The target was a flavodoxin domain-containing protein from Eubacteriales.

Target sequence (possibly one domain of the protein): MKTVIIYGSCYGTSERYARELARQTGAELHAAKDLRDLTGCGLAVHIGGLYAGGLAGLRQTLRLLPPDCWLMAVTVGLADPALPENVRNIRASLDRQIPPDVRERTLFYHLRGGIRYDRLSLRHRVMMGMLRQTLLRRPAASLTEEDRLLLETYGKEVDFTDLSALEPIAGVILSPKRP

Starting minibinder, 76 residues: MSDESKSLMIDLAKNINQALSLFKEGEIDKEMAQNLADFLFSSYIKAFEAIGDTSDEVKNGVQFLRDKVKRVLSSH

Predicted complex (target, then binder):
Amino acid sequence: MKTVIIYGSCYGTSERYARELARQTGAELHAAKDLRDLTGCGLAVHIGGLYAGGLAGLRQTLRLLPPDCWLMAVTVGLADPALPENVRNIRASLDRQIPPDVRERTLFYHLRGGIRYDRLSLRHRVMMGMLRQTLLRRPAASLTEEDRLLLETYGKEVDFTDLSALEPIAGVILSPKRP
Amino acid sequence: MSDESKSLMIDLAKNINQALSLFKEGEIDKEMAQNLADFLFSSYIKAFEAIGDTSDEVKNGVQFLRDKVKRVLSSH
Repeated sequence: MKTVIIYGSCYGTSERYARELARQTGAELHAAKDLRDLTGCGLAVHIGGLYAGGLAGLRQTLRLLPPDCWLMAVTVGLADPALPENVRNIRASLDRQIPPDVRERTLFYHLRGGIRYDRLSLRHRVMMGMLRQTLLRRPAASLTEEDRLLLETYGKEVDFTDLSALEPIAGVILSPKRP
Repeated sequence: MSDESKSLMIDLAKNINQALSLFKEGEIDKEMAQNLADFLFSSYIKAFEAIGDTSDEVKNGVQFLRDKVKRVLSSH
């Protein structure tokens, strides 16, 4: 089964995860912005940062996804995915992005990443400022842990990256069995 | 509208217009602009509810901005 790894890079940690996964599995690697074709792909592994409730770069992968190809949606966020509420919140955000027919052939994984504000492009820095301002207007009780961590870490260097969390993902990619 | 509600509406309008400006300048694509707008609307609707303003004035103001987003994103 041909596997292609795609990364949607907003904050840099998605690319780090994607490059390490490609190293471990030998799978083909592309940035979402450079992805042109998924013909012959049986498993598309999309690793993207969370922003504004969406998975960065996923639209390009979905546009090119073959009808029989499985999607592995790997989110990179600030919240701890060991806590089930955090996973539920992330999944609720993704339900709007992934069409129902694709969702039936999607595997989900959730990783922690980080944000380096000194390395963000101007446009991403403006977007992060808008997100912060917007979250500050919301009632504190309505904020998810992802939201609270975004506020707490705003403008700072933070890195929760854990490359060992790739082990289950690599296991699926290297498995001789098919979804 | 209360002063607090006016402040929320002004902030929502400014943020919506900034998102649309980034889109028109080619800095973000249509899907990213739509996602950001949806996040802004959802978040500010919660902010209005928290201060107890579910008036028709708020609903109409939000709808005006939704219609603007639809027009701008449809024209590009």

Every structure and binding outcome described here came from computational prediction, and none from experiment.

## Round 1: Tyr44 to Glu

The first change was Tyr44 to Glu in the binder's second helix, where the aromatic ring lay against the target's Thr134 and Arg137. Predicted affinity was lower, and the starting design remained the current lead. The variant could not be placed reliably on the target. Glutamate might seem a natural partner for arginine, but its smaller side chain may have covered too little of this surface.

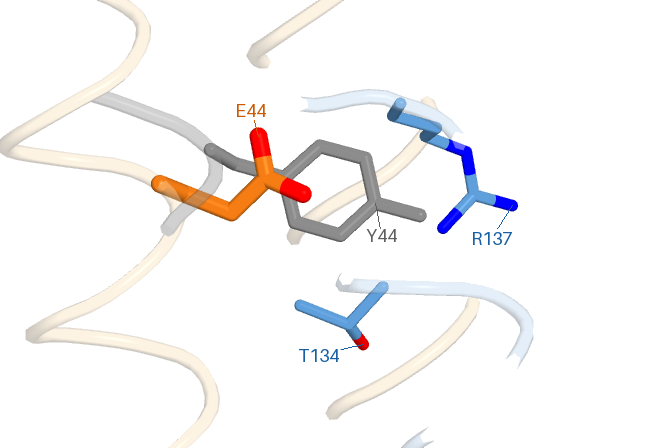
Tyr44 to Glu beside target Thr134 and Arg137, with the old side chain gray, the new one orange and target residues blue, as in all the close-ups. The close-ups each come from a single predicted structure, whose polar contacts are dashed; the description keeps to bonds found in a majority of the models.

## Round 2: Asp11 to Trp

Asp11, in the binder's first helix, formed a salt bridge with target Arg137 and was changed to Trp. The variant was a far poorer predicted binder and was dropped. No dependable binding arrangement emerged. An indole ring can stack on arginine but has no negative charge, so losing the ion pair was a likely cause.

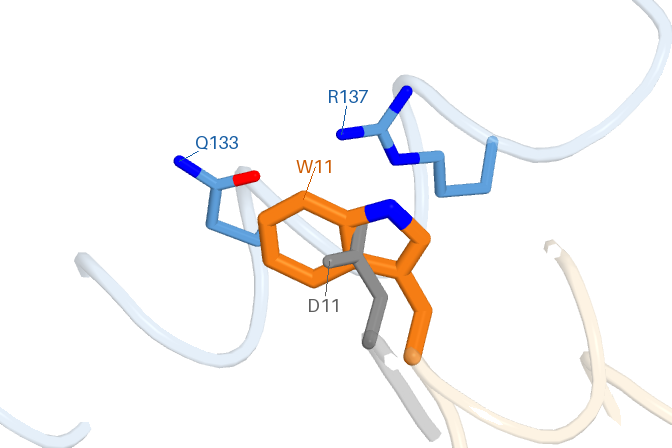
Asp11 to Trp, with target Gln133 and Arg137.

## Round 3: Lys46 to Trp

Lys46, on the binder's second helix, held its positive charge close to that of target Arg138. With Lys46 to Trp, the modelled interaction got weaker, and the lysine stayed. The variant's position on the target was uncertain. Any relief from charge repulsion may have been outweighed by replacing a flexible, water-friendly chain with a rigid ring.

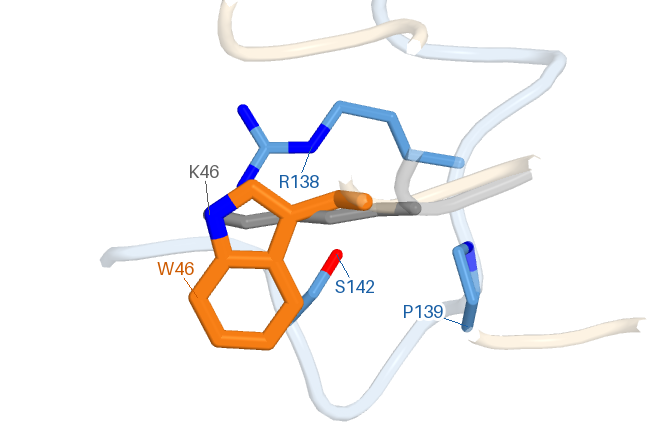
Lys46 to Trp near target Arg138, Pro139 and Ser142.

## Round 4: Glu31 to Pro

Glu31 to Pro altered a residue near the start of the binder's second helix that rested against target Arg59. Predicted affinity came out lower, so the change was discarded. There was no trustworthy model of the complex. Proline removed an acidic side chain from beside an arginine and also restricted the backbone, and either could have mattered.

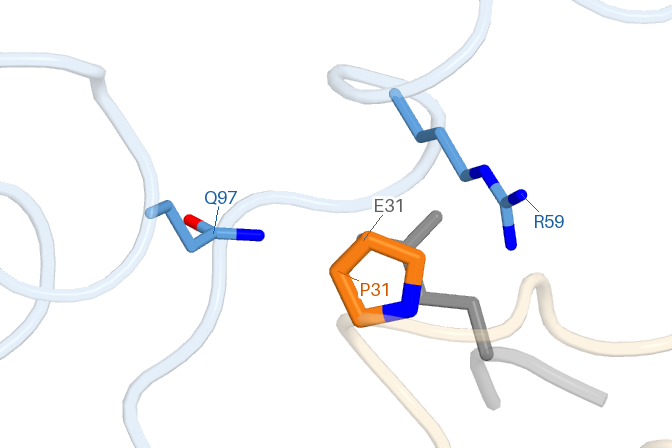
Glu31 to Pro, shown with target Arg59 and Gln97.

## Round 5: Tyr44 to Arg

Binder Tyr44, whose ring contacted target Thr134 and Arg137, was next changed to Arg. This made a better predicted binder, which became the current lead.

Arg44 donated a hydrogen bond to Thr134 and lay against Arg137 despite their like charges. Binder Ser43 gained packing and a hydrogen bond with Thr134 while losing its packing on target Arg138, and binder Glu31 gained a hydrogen bond to the backbone of target Gly57. Since Glu had lowered predicted affinity here, reach and hydrogen bonding probably mattered more than opposite charge.

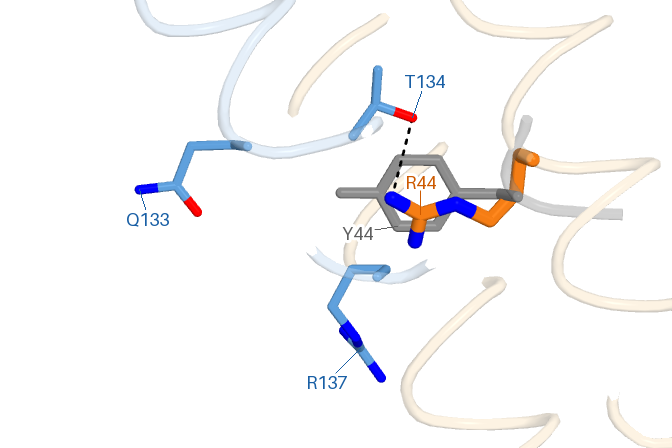
Tyr44 to Arg beside target Gln133, Thr134 and Arg137.

## Round 6: Leu22 to Val

Leu22, in the binder's first helix, only grazed target Val126, Met127 and Met130. After the change Leu22 to Val, the modelled interaction was much weaker, and the current lead stood. The prediction did not settle on a credible complex. Valine is shorter and less favorable in helices, so it may have left a gap at this hydrophobic patch or loosened the binder itself.

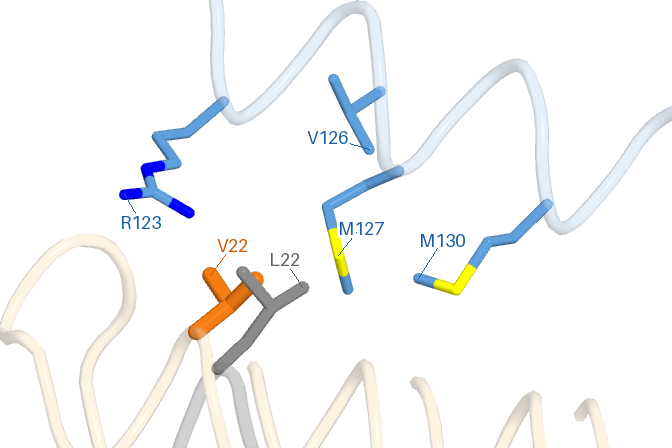
Leu22 to Val, with target Arg123, Val126, Met127 and Met130.

## Round 7: Lys46 to Trp

Lys46 to Trp was tested in the binder that now carried Arg44, where the lysine both approached the charge of target Arg138 and packed against it. Predicted affinity was far lower, and the change was rejected. The variant again lacked a reliable placement. The lysine's slender chain may have offered a fit against Arg138 that the broad ring could not reproduce.

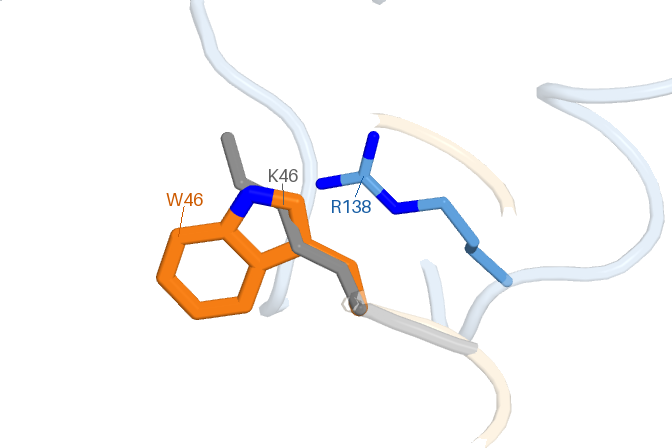
Lys46 to Trp near target Arg138, with the variant laid onto the earlier design's pose.

## Round 8: Asn35 to Asp

Asn35, in the binder's second helix, made only faint contact with target Tyr51, Ala52, Gly54 and Gln97. Changing it to Asp gave a poorer predicted binder, which was set aside.

Asp35 and binder Asp38 both formed salt bridges with target Arg59, and binder Phe39 reached target Gly53. However, binder Glu31 lost hydrogen bonds to the backbone of target Leu58 and Arg59, binder Met32 left target Tyr51, and binder Lys46 came near the like charge of target Arg96. The new ion pairs apparently did not pay for these rearrangements, or for placing a charge beside a largely nonpolar loop.

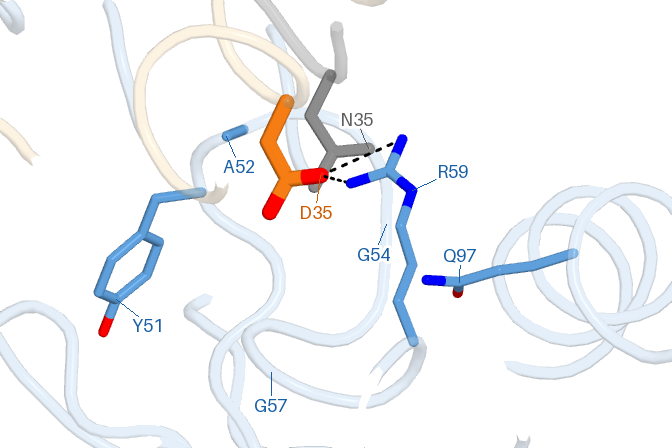
Asn35 to Asp among target Tyr51, Ala52, Gly54, Gly57, Arg59 and Gln97.

## Round 9: Leu8 to Ile

Leu8 to Ile exchanged one isomer for another in the binder's first helix, where the leucine leaned on target Arg137. The modelled interaction weakened sharply, and Leu8 was retained. No convincing bound arrangement was found. Isoleucine branches closer to the backbone, which may have disturbed the helix or its fit to Arg137, though this one contact hardly explained so large an effect.

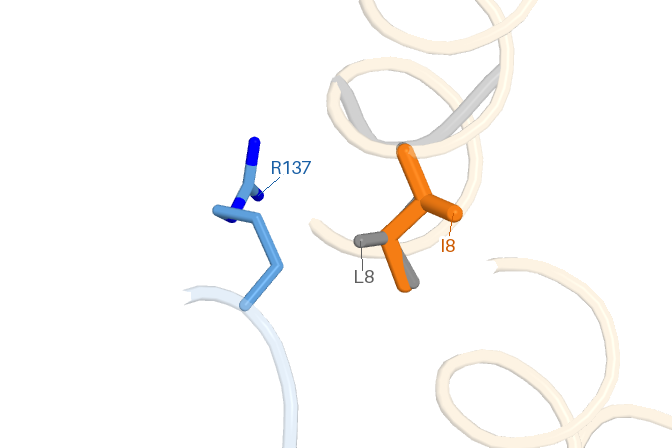
Leu8 to Ile beside target Arg137, with the variant laid onto the earlier design's pose.

## Round 10: Met32 to Trp

Met32, on the binder's second helix, nestled against target Tyr51, His124 and Met127 and was changed to Trp. The result was a much poorer predicted binder, and it went no further. Trp32 touched the same three residues, so the contacts did not explain the loss. Perhaps flexible methionine adapted to the site more easily than a large, rigid ring.

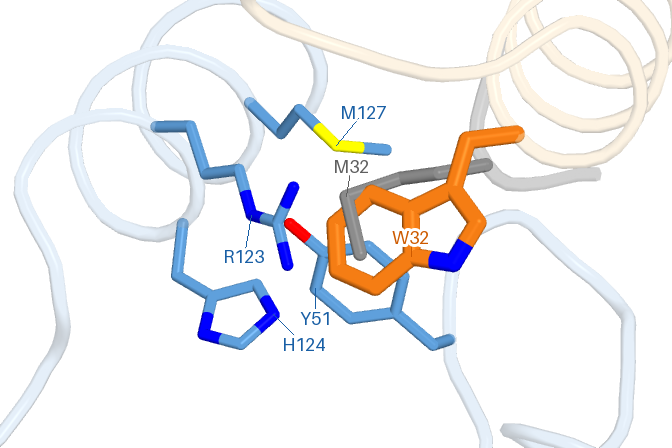
Met32 to Trp, with target Tyr51, Arg123, His124 and Met127.

## Round 11: Asp11 to Glu

Asp11 to Glu added one methylene group to the binder residue that formed a salt bridge with target Arg137. Predicted affinity was higher, and this variant took over as the current lead.

Glu11 kept the salt bridge and also packed against Arg137. Binder Asn15 gained contact with target Met130 and a hydrogen bond to target Gln133, and binder Leu40 also reached Met130. Two hydrogen bonds disappeared, from binder Ser7 to Arg137 and from binder Arg44 to target Thr134. Together with the Trp result, this suggested that position 11 needed its negative charge and benefited from a longer reach.

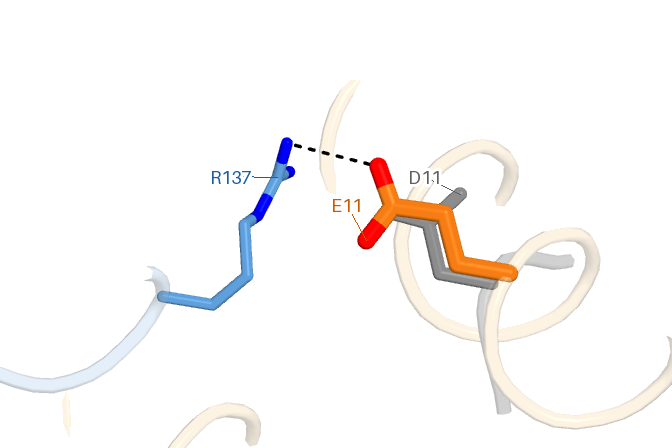
Asp11 to Glu next to target Arg137.

## Round 12: Lys46 to Leu

Binder Lys46 still lay against target Arg138, with their positive charges close, when it was changed to Leu. The modelled interaction became far weaker, leaving the current lead in place. The complex could not be modelled with confidence. Both Leu and Trp had now lowered predicted affinity, suggesting that this site preferred a long, flexible, polar side chain to a hydrophobic one.

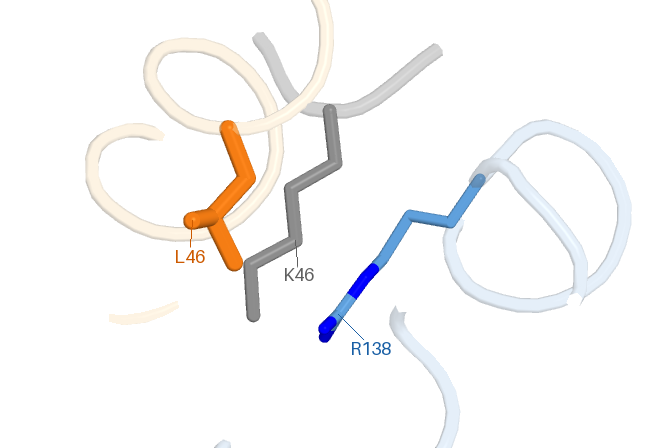
Lys46 to Leu beside target Arg138.

## Round 13: Asn35 to Met

Asn35 to Met replaced the binder amide that lightly brushed target Tyr51, Ala52, Gly54 and Gln97. The variant was a better predicted binder and was carried forward as the current lead. Met35 packed onto Gly54. Glycine leaves the backbone accessible, and a long, uncharged side chain could plausibly settle onto that surface in a way that short, polar Asn and Asp could not.

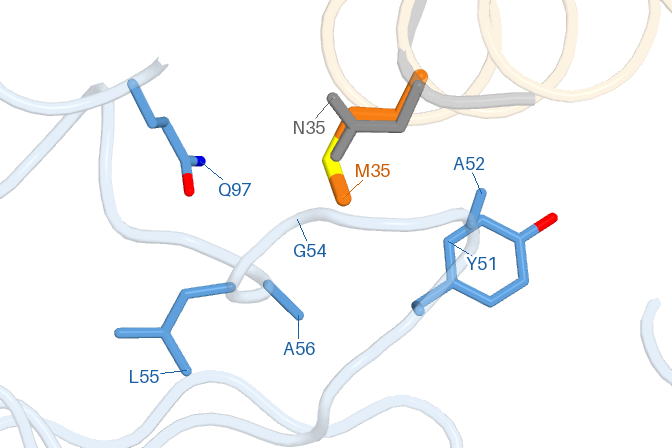
Asn35 to Met among target Tyr51, Ala52, Gly54, Leu55, Ala56 and Gln97.

## Round 14: Leu40 to Phe

Leu40, in the middle of the binder's second helix, sat against target Met130 and Thr134. Leu40 to Phe left predicted affinity much lower and was not adopted. The variant had no well-defined position on the target. Leucine may already have filled the space between the helices, leaving too little room for a phenyl ring.

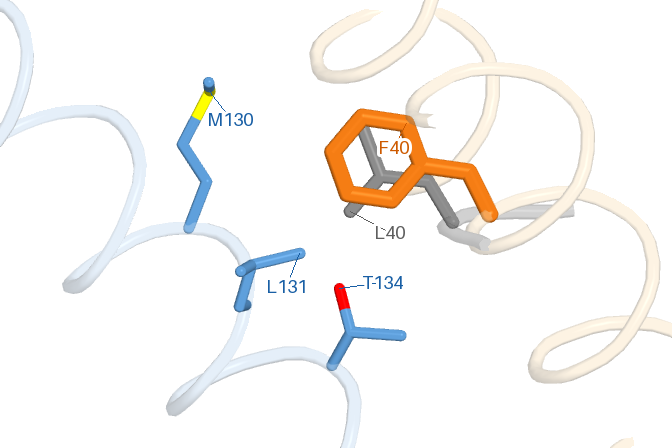
Leu40 to Phe, with target Met130, Leu131 and Thr134.

## Round 15: Leu22 to Phe

Binder Leu22, in marginal contact with target Arg123, Val126, Met127 and Met130, was changed to Phe. Predicted affinity was essentially unchanged, and the current lead kept its leucine.

Phe22 packed against all four residues. Meanwhile, binder Gln18 lost its packing on Val126, binder Leu36 on Met130, and binder Ser43 on target Thr134. The larger ring seemed to gain contact at its neighbors' expense, with no net benefit.

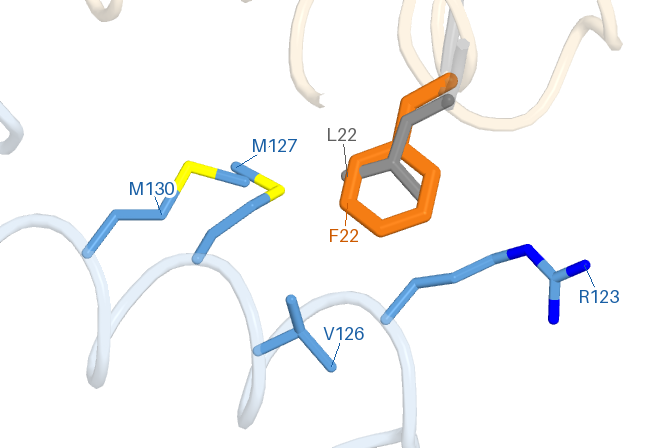
Leu22 to Phe beside target Arg123, Val126, Met127 and Met130.

## Round 16: Glu31 to Phe

Glu31 to Phe put an aromatic ring where the binder's glutamate had met target Arg59. The modelled interaction was far weaker, so Glu31 remained.

The binder shifted, and Phe31 lay against target Ala32, Lys33 and Gly57. Binder Ile28, Gln34 and Met35 picked up target Arg123, Arg59 and Ala56, respectively, but binder Asn15 lost target Met130 and Gln133, and binder Gln18 lost target Val126. As with Pro, removing the acidic side chain may have loosened an anchor near Arg59.

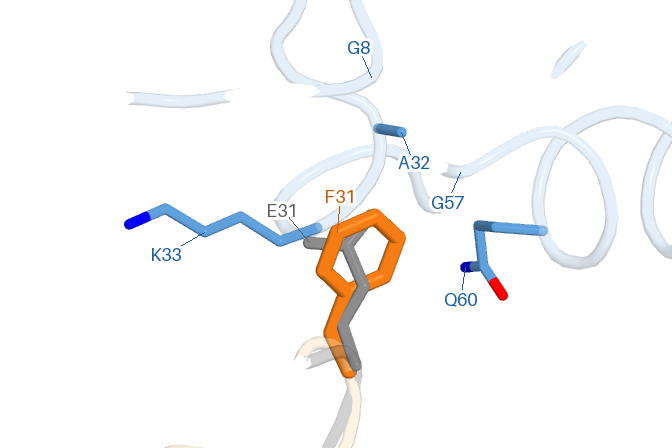
Glu31 to Phe with target Gly8, Ala32, Lys33, Gly57 and Gln60, the old binder laid onto the new pose.

## Round 17: Leu22 to Ala

Leu22 to Ala trimmed the binder side chain that skimmed target Arg123, Val126, Met127 and Met130. This variant was a far poorer predicted binder and was abandoned.

The binder moved, leaving Ala22 against Met130 alone. Binder Asn15 traded Met130 and target Gln133 for a hydrogen bond to target Arg137, which binder Leu8 no longer touched. Binder Gly26 formed a backbone hydrogen bond to Arg123, and binder Ile28 met Val126. Comparison with Val and Phe suggested that position 22 needed at least leucine's bulk, perhaps as a spacer that set the binder's position.

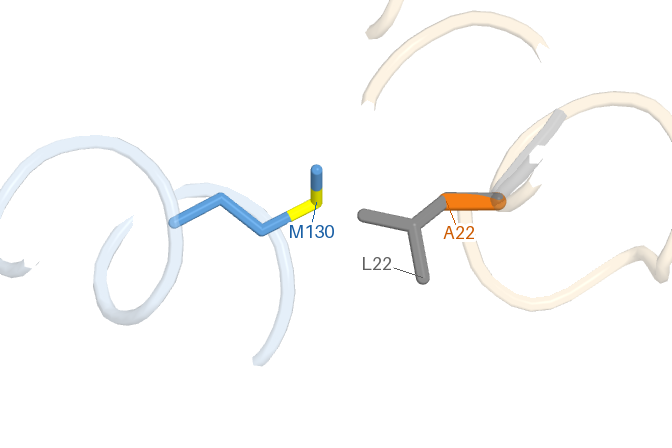
Leu22 to Ala near target Met130, with the old binder laid onto the new pose.

## Round 18: Ser43 to Pro

Ser43, in the binder's second helix, contacted target Thr134 and hydrogen-bonded to target Arg138. With Ser43 to Pro, predicted affinity dropped far lower, and the serine was kept.

Pro43 touched Thr134, Arg138 and target Arg137 but made no hydrogen bond. Binder Leu22 and Glu25 gained packing on target Arg123, and Leu22 also on target Met127. Yet binder Glu27 lost its backbone hydrogen bond to Arg123, binder Met32 left Met127, and binder Leu36 left target Met130. Proline probably distorted the helix, spreading the disruption along the interface.

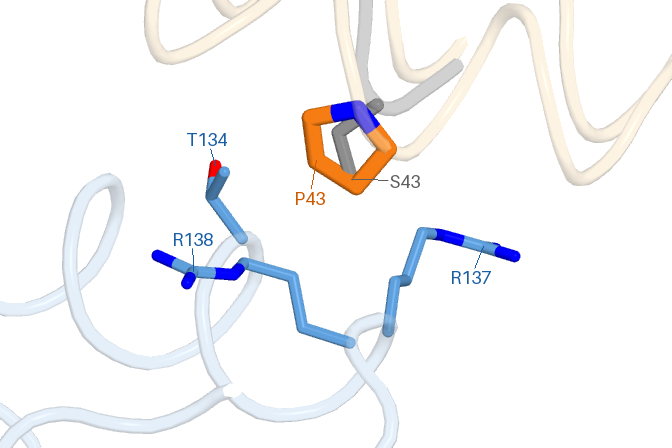
Ser43 to Pro beside target Thr134, Arg137 and Arg138, with the old binder laid onto the new pose.

## The best design and what the predictions favored

The best design came from round 13 and carried Tyr44 to Arg, Asp11 to Glu and Asn35 to Met. Its predicted affinity was far higher than that of the starting binder, and its interface was modelled with confidence.

Final sequence: MSDESKSLMIELAKNINQALSLFKEGEIDKEMAQMLADFLFSSRIKAFEAIGDTSDEVKNGVQFLRDKVKRVLSSH

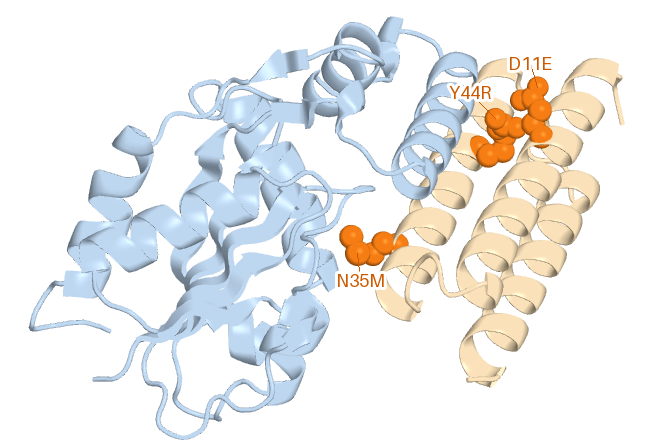
The whole final complex, with the target pale blue, the binder pale orange and the side chains that differ from the start as orange spheres.

The predictions favored a closely fitted hydrophobic center on the binder's second helix. Binder Met32, Leu36, Phe39 and Leu40 together covered target Tyr51, Ala52, Met127, Met130, Leu131, Thr134 and Leu135, while binder Met35 extended the patch to target Gly54. On the first helix, position 22 called for a hydrophobic side chain at least as large as leucine.

Around that center, the models favored specific partners for the target's arginines. Target Arg137 was met by binder Leu8 and a salt bridge from Glu11, target Arg123 by a salt bridge and backbone hydrogen bond from binder Glu27, target Arg59 by binder Glu31, and target Arg138 by binder Ser43 and Lys46. Binder Asn15 and Gln18 added contacts around target Met130. Arg was the preferred residue tested at binder position 44, although it was not among the final interface's main contacts.

The predictions argued against larger aromatic rings at binder positions 32 and 40, loss of the acids at 11 and 31, hydrophobic replacements at 46, proline in the second helix, and branching near the backbone at 8 and 22. They also disfavored adding acids at 35 or 44 simply because a target arginine lay nearby.